Mutating a minibinder against a halobacterial TrmB-domain protein

An arginine projects from a target helix at the centre of this site, offering a positively charged tip and a hydrocarbon stem, with a threonine and a tyrosine nearby. The target is a transcription regulator TrmB N-terminal domain-containing protein from Halobacteria. All structures and binding outcomes here are computed rather than measured.

Target sequence: MTGEADNRAREEAIEQLTELGLGLYAARTFVGLTVLSRGTAVEVSRTTDVPRTRVYDAVEELSEAGLVAIEESTPKRFTPVGGDEAADLLLERYESRVETLRAALSTVEGEHDRS

Starting 94-residue minibinder: PDFEKMSLEELVDTLMNMLIEAFAAVRKGGYELLQFSDPEAQAEIIKALSVARRKAESSGESEKADVLGELMTKVKKGKILSAELDELLEKLDQ

Co-folded model of the target and the binder:
Amino acid sequence: MTGEADNRAREEAIEQLTELGLGLYAARTFVGLTVLSRGTAVEVSRTTDVPRTRVYDAVEELSEAGLVAIEESTPKRFTPVGGDEAADLLLERYESRVETLRAALSTVEGEHDRS
Amino acid sequence: PDFEKMSLEELVDTLMNMLIEAFAAVRKGGYELLQFSDPEAQAEIIKALSVARRKAESSGESEKADVLGELMTKVKKGKILSAELDELLEKLDQ
């Protein structure tokens, strides 16, 4: 029962992260790191379906989004932000995208008016 | 690092991290082809693979030894498709 609820929660988080604009491997990596609290590329690959050779690409995407801190230890270790902070960051970015869209559409509508 | 002092499990983890980091650092674009451009990193990985293979053989882990041998062959060629590396690392990690 608990294991099924945990698996459903992981899959729901992955789905919502991808709908918010993360690549699938980045979403899986973030959820895997949340389970681990802190992990290496090998540990991520053991916890997720992310291929071992794609973990660093996923981590770079997450780091650019502010969702993961990279420790320069040997091996490197990755620490995700907390879930509430991740949600706040992604909401802010999505709102910013909508405002950019609004401005762009206003310009496109102005092209019609000038023609 | 002294690979001879590591357990097989420690050395396998070390190898996997070394390979993943080497490929991330030296990636060349195109066809998911991961290429070693640093001969010192390549030589270090081959050294670790040789030690790991001997430890696997001496502990009777013949499947791991076979995978480590195949991995060493691919690393010596210096060009590995990412899918090939992923398959070998999966076998190594069981």

The binder's first helix lies along the target's Val42, Arg46 and Tyr56, while its fourth meets the central Arg52 and neighbouring Thr53. Each trial mutates the binder and is compared with the parent sequence, the best design so far.

Trial 1 pairs R27K with L89F and is predicted to impair binding greatly. The binder's Arg27 forms a salt bridge with the target's Asp57, and Leu89 rests against the target's Arg52. The variant has no reliable pose. Lysine keeps the charge, so its shorter reach or the phenylalanine's bulk may be responsible.

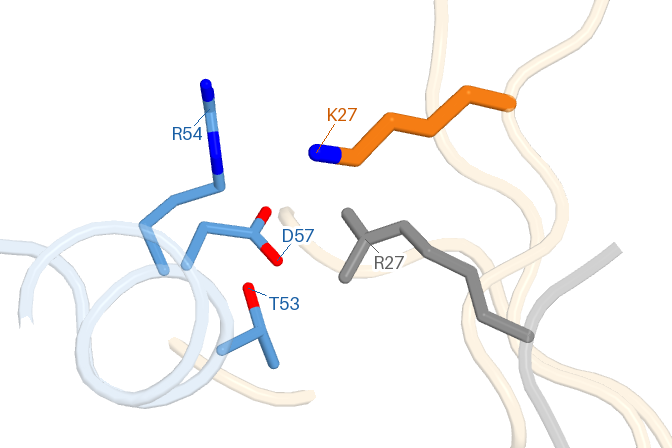
R27K on the parent's pose near target Thr53, Arg54 and Asp57, with the old side chain gray, the new orange and target residues blue. In every panel, a dashed line is a polar contact in that particular model; the text goes by what most predictions agree on, which may be fewer bonds.

Trial 2, with D13Q, N17I and D93W, yields a much weaker expected binder. Both aspartates pair with the target's Arg46, and Asp93 also reaches its Arg52. Neutral replacements cannot form these salt bridges, which may explain why no dependable pose emerges.

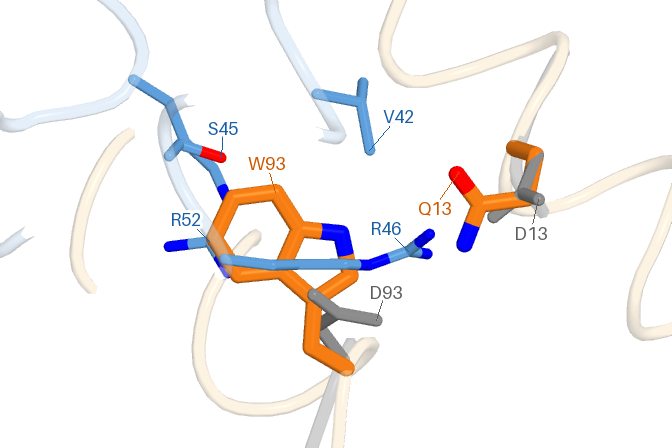
D93W and D13Q on the parent's pose near target Val42, Ser45, Arg46 and Arg52.

In trial 3, S82T and D86S are predicted to impair binding severely. The binder's Ser82 touches the target's Thr53, while Asp86 hydrogen-bonds to that threonine and to the backbone of target Arg52 and Thr53. Serine is probably too short to replace this carboxylate, and the docking becomes uncertain.

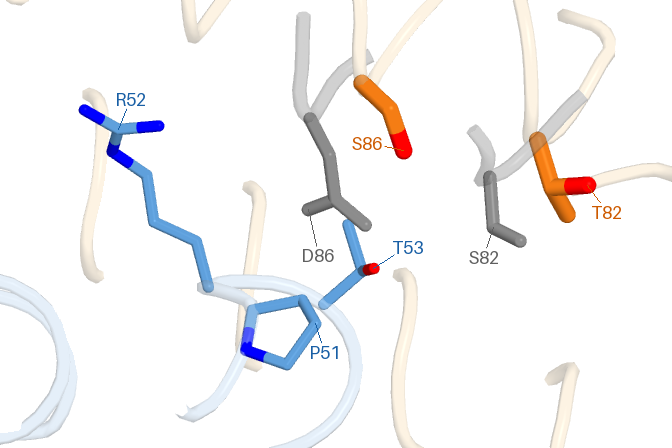
D86S and S82T near target Pro51, Arg52 and Thr53.

Trial 4 combines N17H and L85A, giving a far weaker predicted binder. The binder's Asn17 fits against target Val42 and Pro75, and Leu85 covers target Thr53. A ring may crowd the first spot while alanine underfills the second, though no firm pose confirms this.

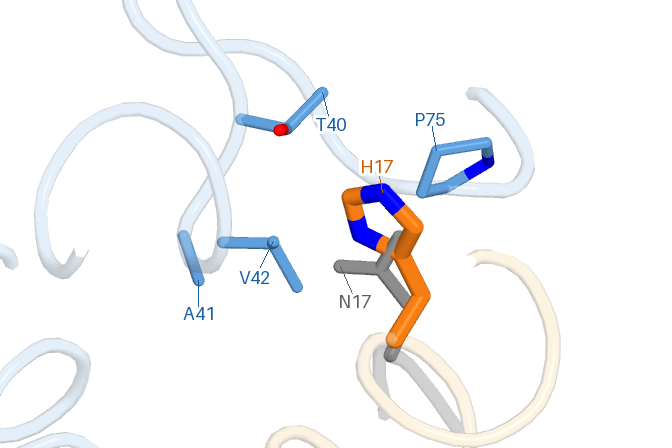
N17H near target Thr40, Ala41, Val42 and Pro75.

Trial 5 introduces R27E and S82A, which are predicted to improve binding. Glu27 makes no lasting contact, giving up the salt bridge to target Asp57 but removing a positive charge beside target Arg54. Ala82 touches target Thr53 as serine did, and the binder's Asp93 keeps its salt bridges but stops packing against target Arg46. Reduced repulsion or alanine's preference for helices could explain the gain. This becomes the parent sequence.

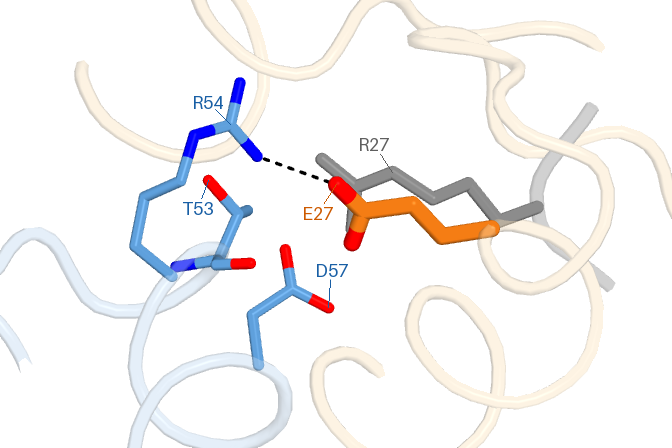
R27E near target Thr53, Arg54 and Asp57.

With N17H and E90K, trial 6 is expected to be a much weaker binder. Lysine puts a like charge where the binder's Glu90 pairs with target Arg52, and no settled pose results. Histidine also appears in trial 4, so it may share the blame.

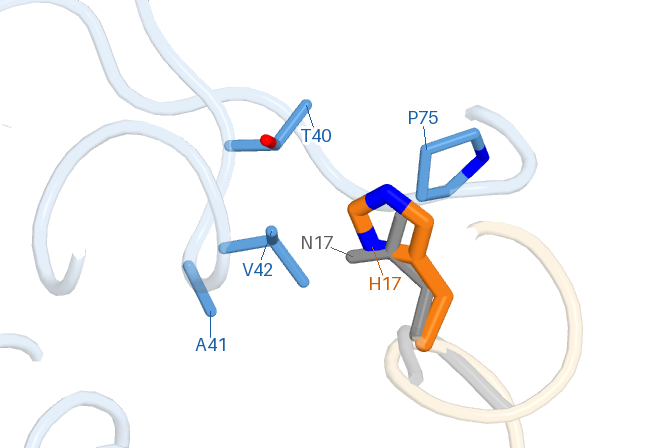
N17H beside target Thr40, Ala41, Val42 and Pro75.

Trial 7 makes E27Y, E32Q and L85K, and is predicted to impair binding sharply. Neither glutamate has a persistent target contact, whereas Leu85 lies against target Thr53. Partly burying a lysine there, or losing negative charge opposite an arginine-rich site, could account for the unresolved pose.

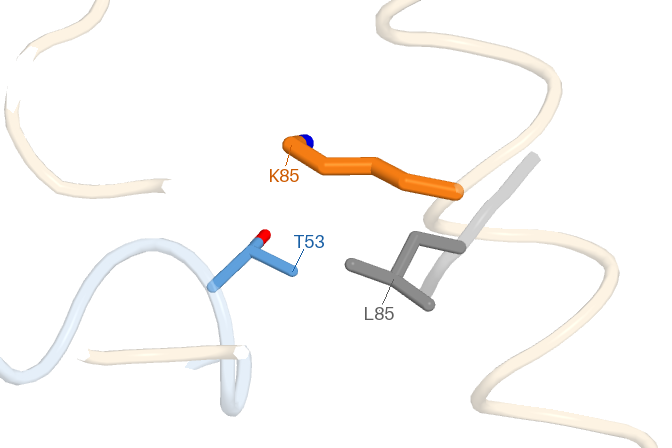
L85K near target Thr53.

Trial 8, carrying L8F, L34G and I46E, is expected to be a stronger binder. None of these binder positions holds a steady contact in parent or variant, although Leu34 touches target Thr53 in the starting design. The contacts do not explain the gain. All three mutations enter the parent sequence.

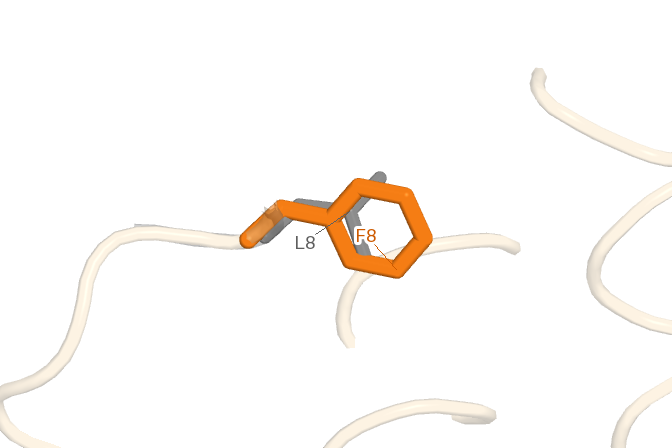
L8F, with no target residue close enough to draw.

In trial 9, L89E with E90R is predicted to impair binding greatly. The parent meets target Arg52 with Leu89's nonpolar surface and Glu90's negative charge. The variant lacks a credible pose, suggesting that moving the acid one position does not compensate for losing the leucine and adding an arginine.

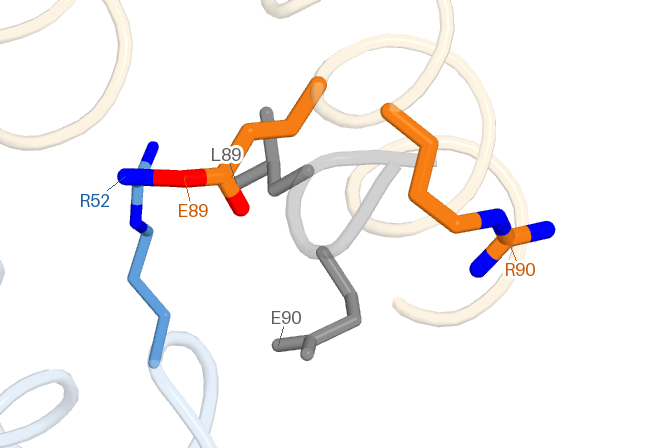
L89E and E90R near target Arg52.

Trial 10 brings I20Y, A24K and D93E, and a far weaker binder is expected. The binder's Ile20 sits against target Arg52 and Tyr56, Ala24 against Tyr56, and Asp93 between target Arg46 and Arg52. Every replacement is larger, so crowding may be why the binder cannot be placed reliably.

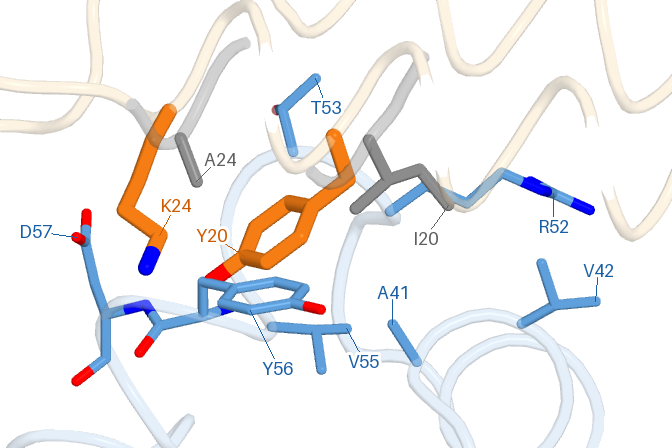
I20Y and A24K on the parent's pose near target Ala41, Val42, Arg52, Thr53, Val55, Tyr56 and Asp57.

E21P and F23W, in trial 11, are predicted to impair binding severely. In the current parent, Glu21 lies against target Tyr56 and pairs with target Lys76, while Phe23 touches target Thr53. Proline removes the charge and tends to break helices, and tryptophan adds bulk. Either could leave the pose undefined.

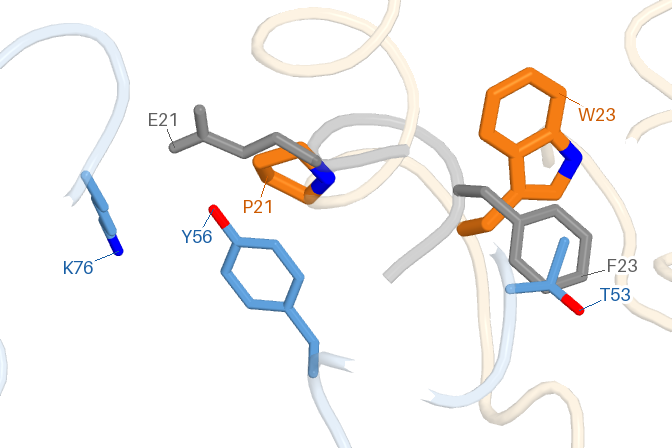
E21P and F23W on the parent's pose near target Thr53, Tyr56 and Lys76.

Trial 12 joins A82G to D86Y and is expected to be a much weaker binder, with no convincing pose. Glycine removes the methyl group touching target Thr53, and tyrosine is unlikely to reproduce Asp86's close hydrogen bonds to the target backbone.

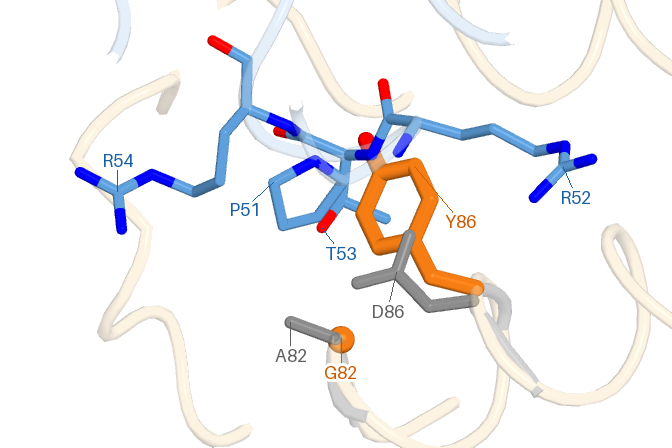
D86Y and A82G on the parent's pose near target Pro51, Arg52, Thr53 and Arg54.

For trial 13, D13K and L89A are predicted to impair binding markedly. Lysine reverses the charge that pairs with target Arg46, and alanine offers target Arg52 little packing surface. Both plausibly contribute to the uncertain docking.

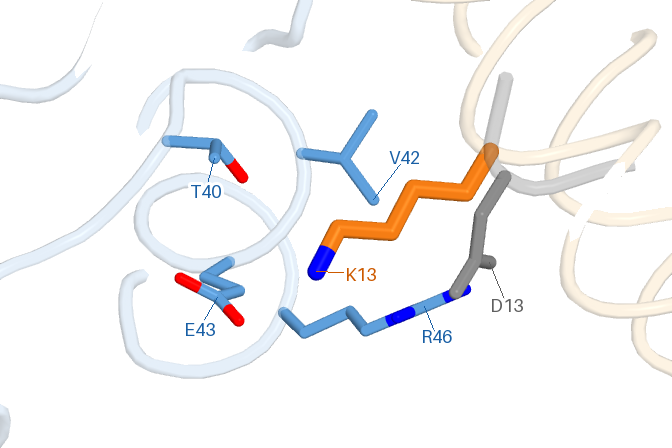
D13K on the parent's pose near target Thr40, Val42, Glu43 and Arg46.

Trial 14 makes N17T and D86E, producing a far weaker predicted binder. The parent's Asn17 now hydrogen-bonds to the backbone of target Val42, which the shorter threonine may not reach. Glutamate keeps Asp86's charge but may overshoot the target backbone at Arg52 and Thr53. No stable placement is found.

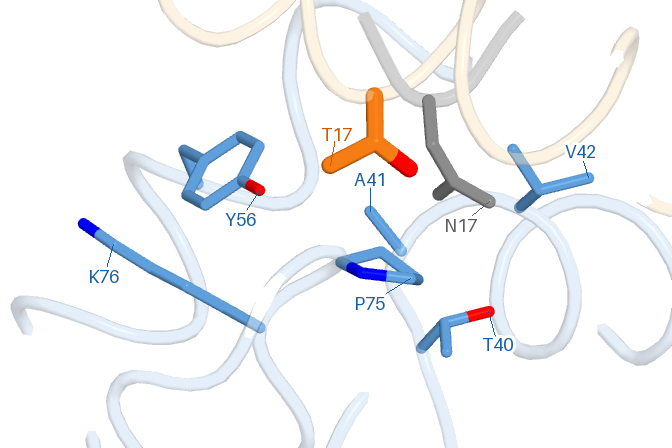
N17T near target Thr40, Ala41, Val42, Tyr56, Pro75 and Lys76.

Trial 15 combines D13Q and L85K and is predicted to impair binding greatly. The binder loses an acid facing target Arg46 and gains a positive charge where leucine covers target Thr53. The pose is indeterminate, as in the earlier variants containing either mutation.

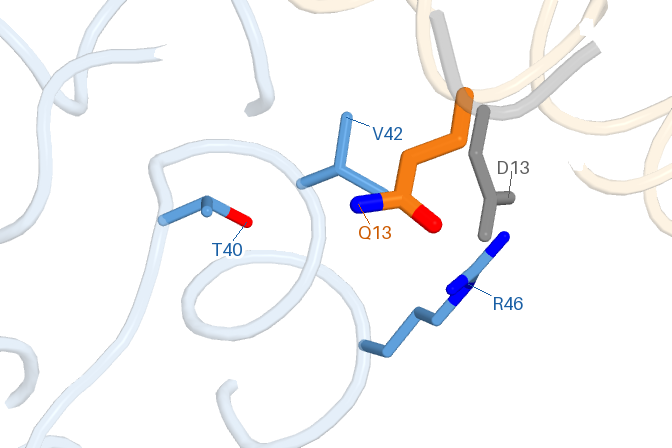
D13Q on the parent's pose near target Thr40, Val42 and Arg46.

With L89E and E90Q, trial 16 is expected to be a much weaker binder. Leucine packing and Glu90's salt bridge to target Arg52 are both given up, and no clear pose remains. Position 90 is neutral here, so the arginine added in trial 9 need not be that variant's only problem.

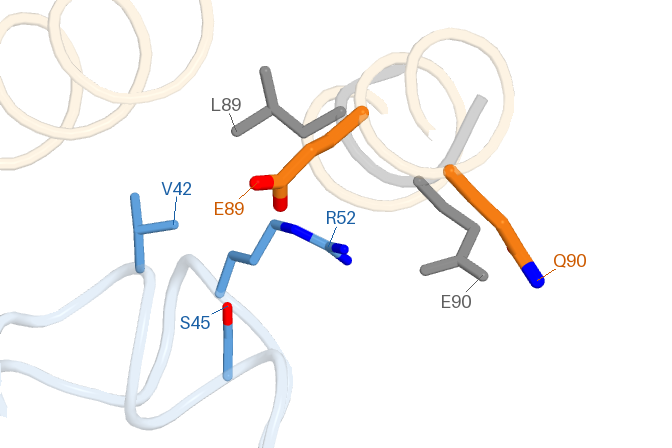
L89E and E90Q on the parent's pose near target Val42, Ser45 and Arg52.

In trial 17, N17E and L89F are predicted to impair binding severely. Glutamate lacks asparagine's hydrogen-bond donor and brings charge beside the target's nonpolar Val42 and Pro75. Phenylalanine may fit poorly against target Arg52, as in trial 1. The docking is again unreliable.

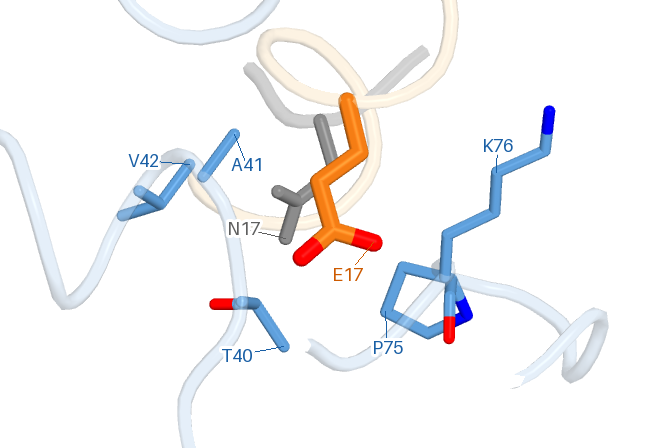
N17E on the parent's pose near target Thr40, Ala41, Val42, Pro75 and Lys76.

Trial 18 pairs M16S with E90K, and a far weaker binder is expected. Ser16 only grazes target Val42, where methionine packs, and Lys90 hardly meets target Arg52, where glutamate forms a salt bridge. The binder's Lys28 gains a salt bridge to target Glu60, apparently too little to compensate, while its Glu27 approaches the like-charged target Asp57.

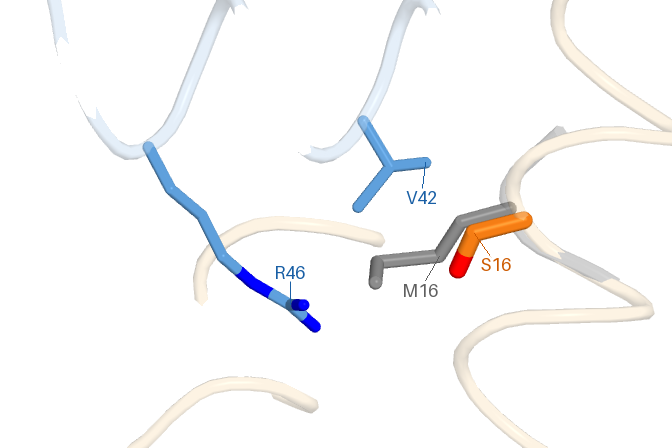
M16S near target Val42 and Arg46.

Trial 19 introduces E32G and L33G, which are predicted to improve binding. Neither loop position contacts the target steadily before or after, but the binder's Lys28 gains a salt bridge to target Glu60. A more flexible loop may let the end of the first helix settle closer. Both mutations are kept.

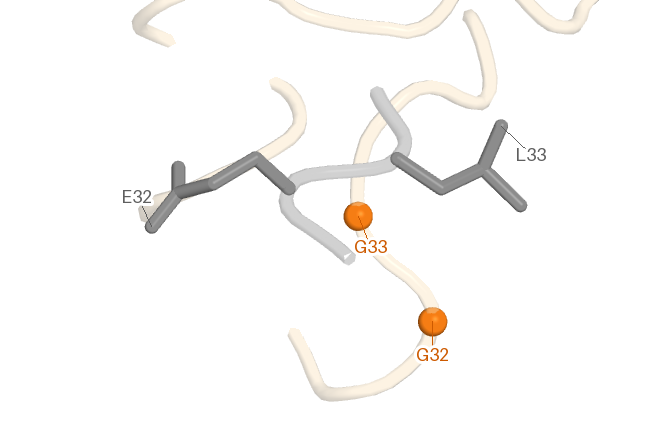
E32G and L33G, with the parent laid onto the variant's pose and no target residue close enough to draw.

The best design carries L8F, R27E, E32G, L33G, L34G, I46E and S82A. It has a confidently modelled interface and is expected to be a much stronger binder than the starting design.

Final sequence: PDFEKMSFEELVDTLMNMLIEAFAAVEKGGYGGGQFSDPEAQAEIEKALSVARRKAESSGESEKADVLGELMTKVKKGKILAAELDELLEKLDQ

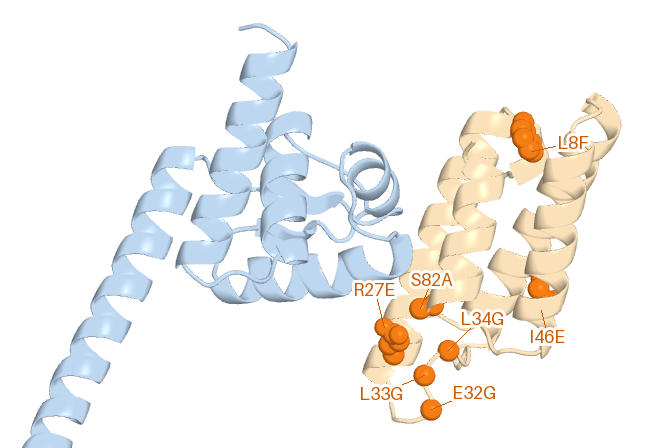
The final complex, with the target pale blue, the binder pale orange and side chains differing from the start as orange spheres.

Every trial changes several residues, so no single position's contribution is isolated. Taken together, the predictions favor acids around the target's arginines: binder Asp13 at Arg46, Glu90 at Arg52, and Asp93 between them. They favor a short carboxylate at binder position 86, hydrogen-bonding to target Thr53 and the adjoining backbone, and asparagine at 17 for the backbone of target Val42. At the edge, binder Glu21 and Lys28 pair with target Lys76 and Glu60.

The favored packing is nonpolar and closely sized: binder Met16 on target Val42, Ile20 and Ala24 on Tyr56, Leu89 on Arg52, and Phe23, Ala82 and Leu85 around Thr53. Glycines in the binder loop at 32 to 34 accompany predicted gains, as does Glu27, despite its final proximity to target Asp57. The predictions argue against neutralizing or reversing the acids that pair with the arginines, putting charge or extra bulk into the packed positions, trimming the interface leucines or methionine, and placing proline in the first helix.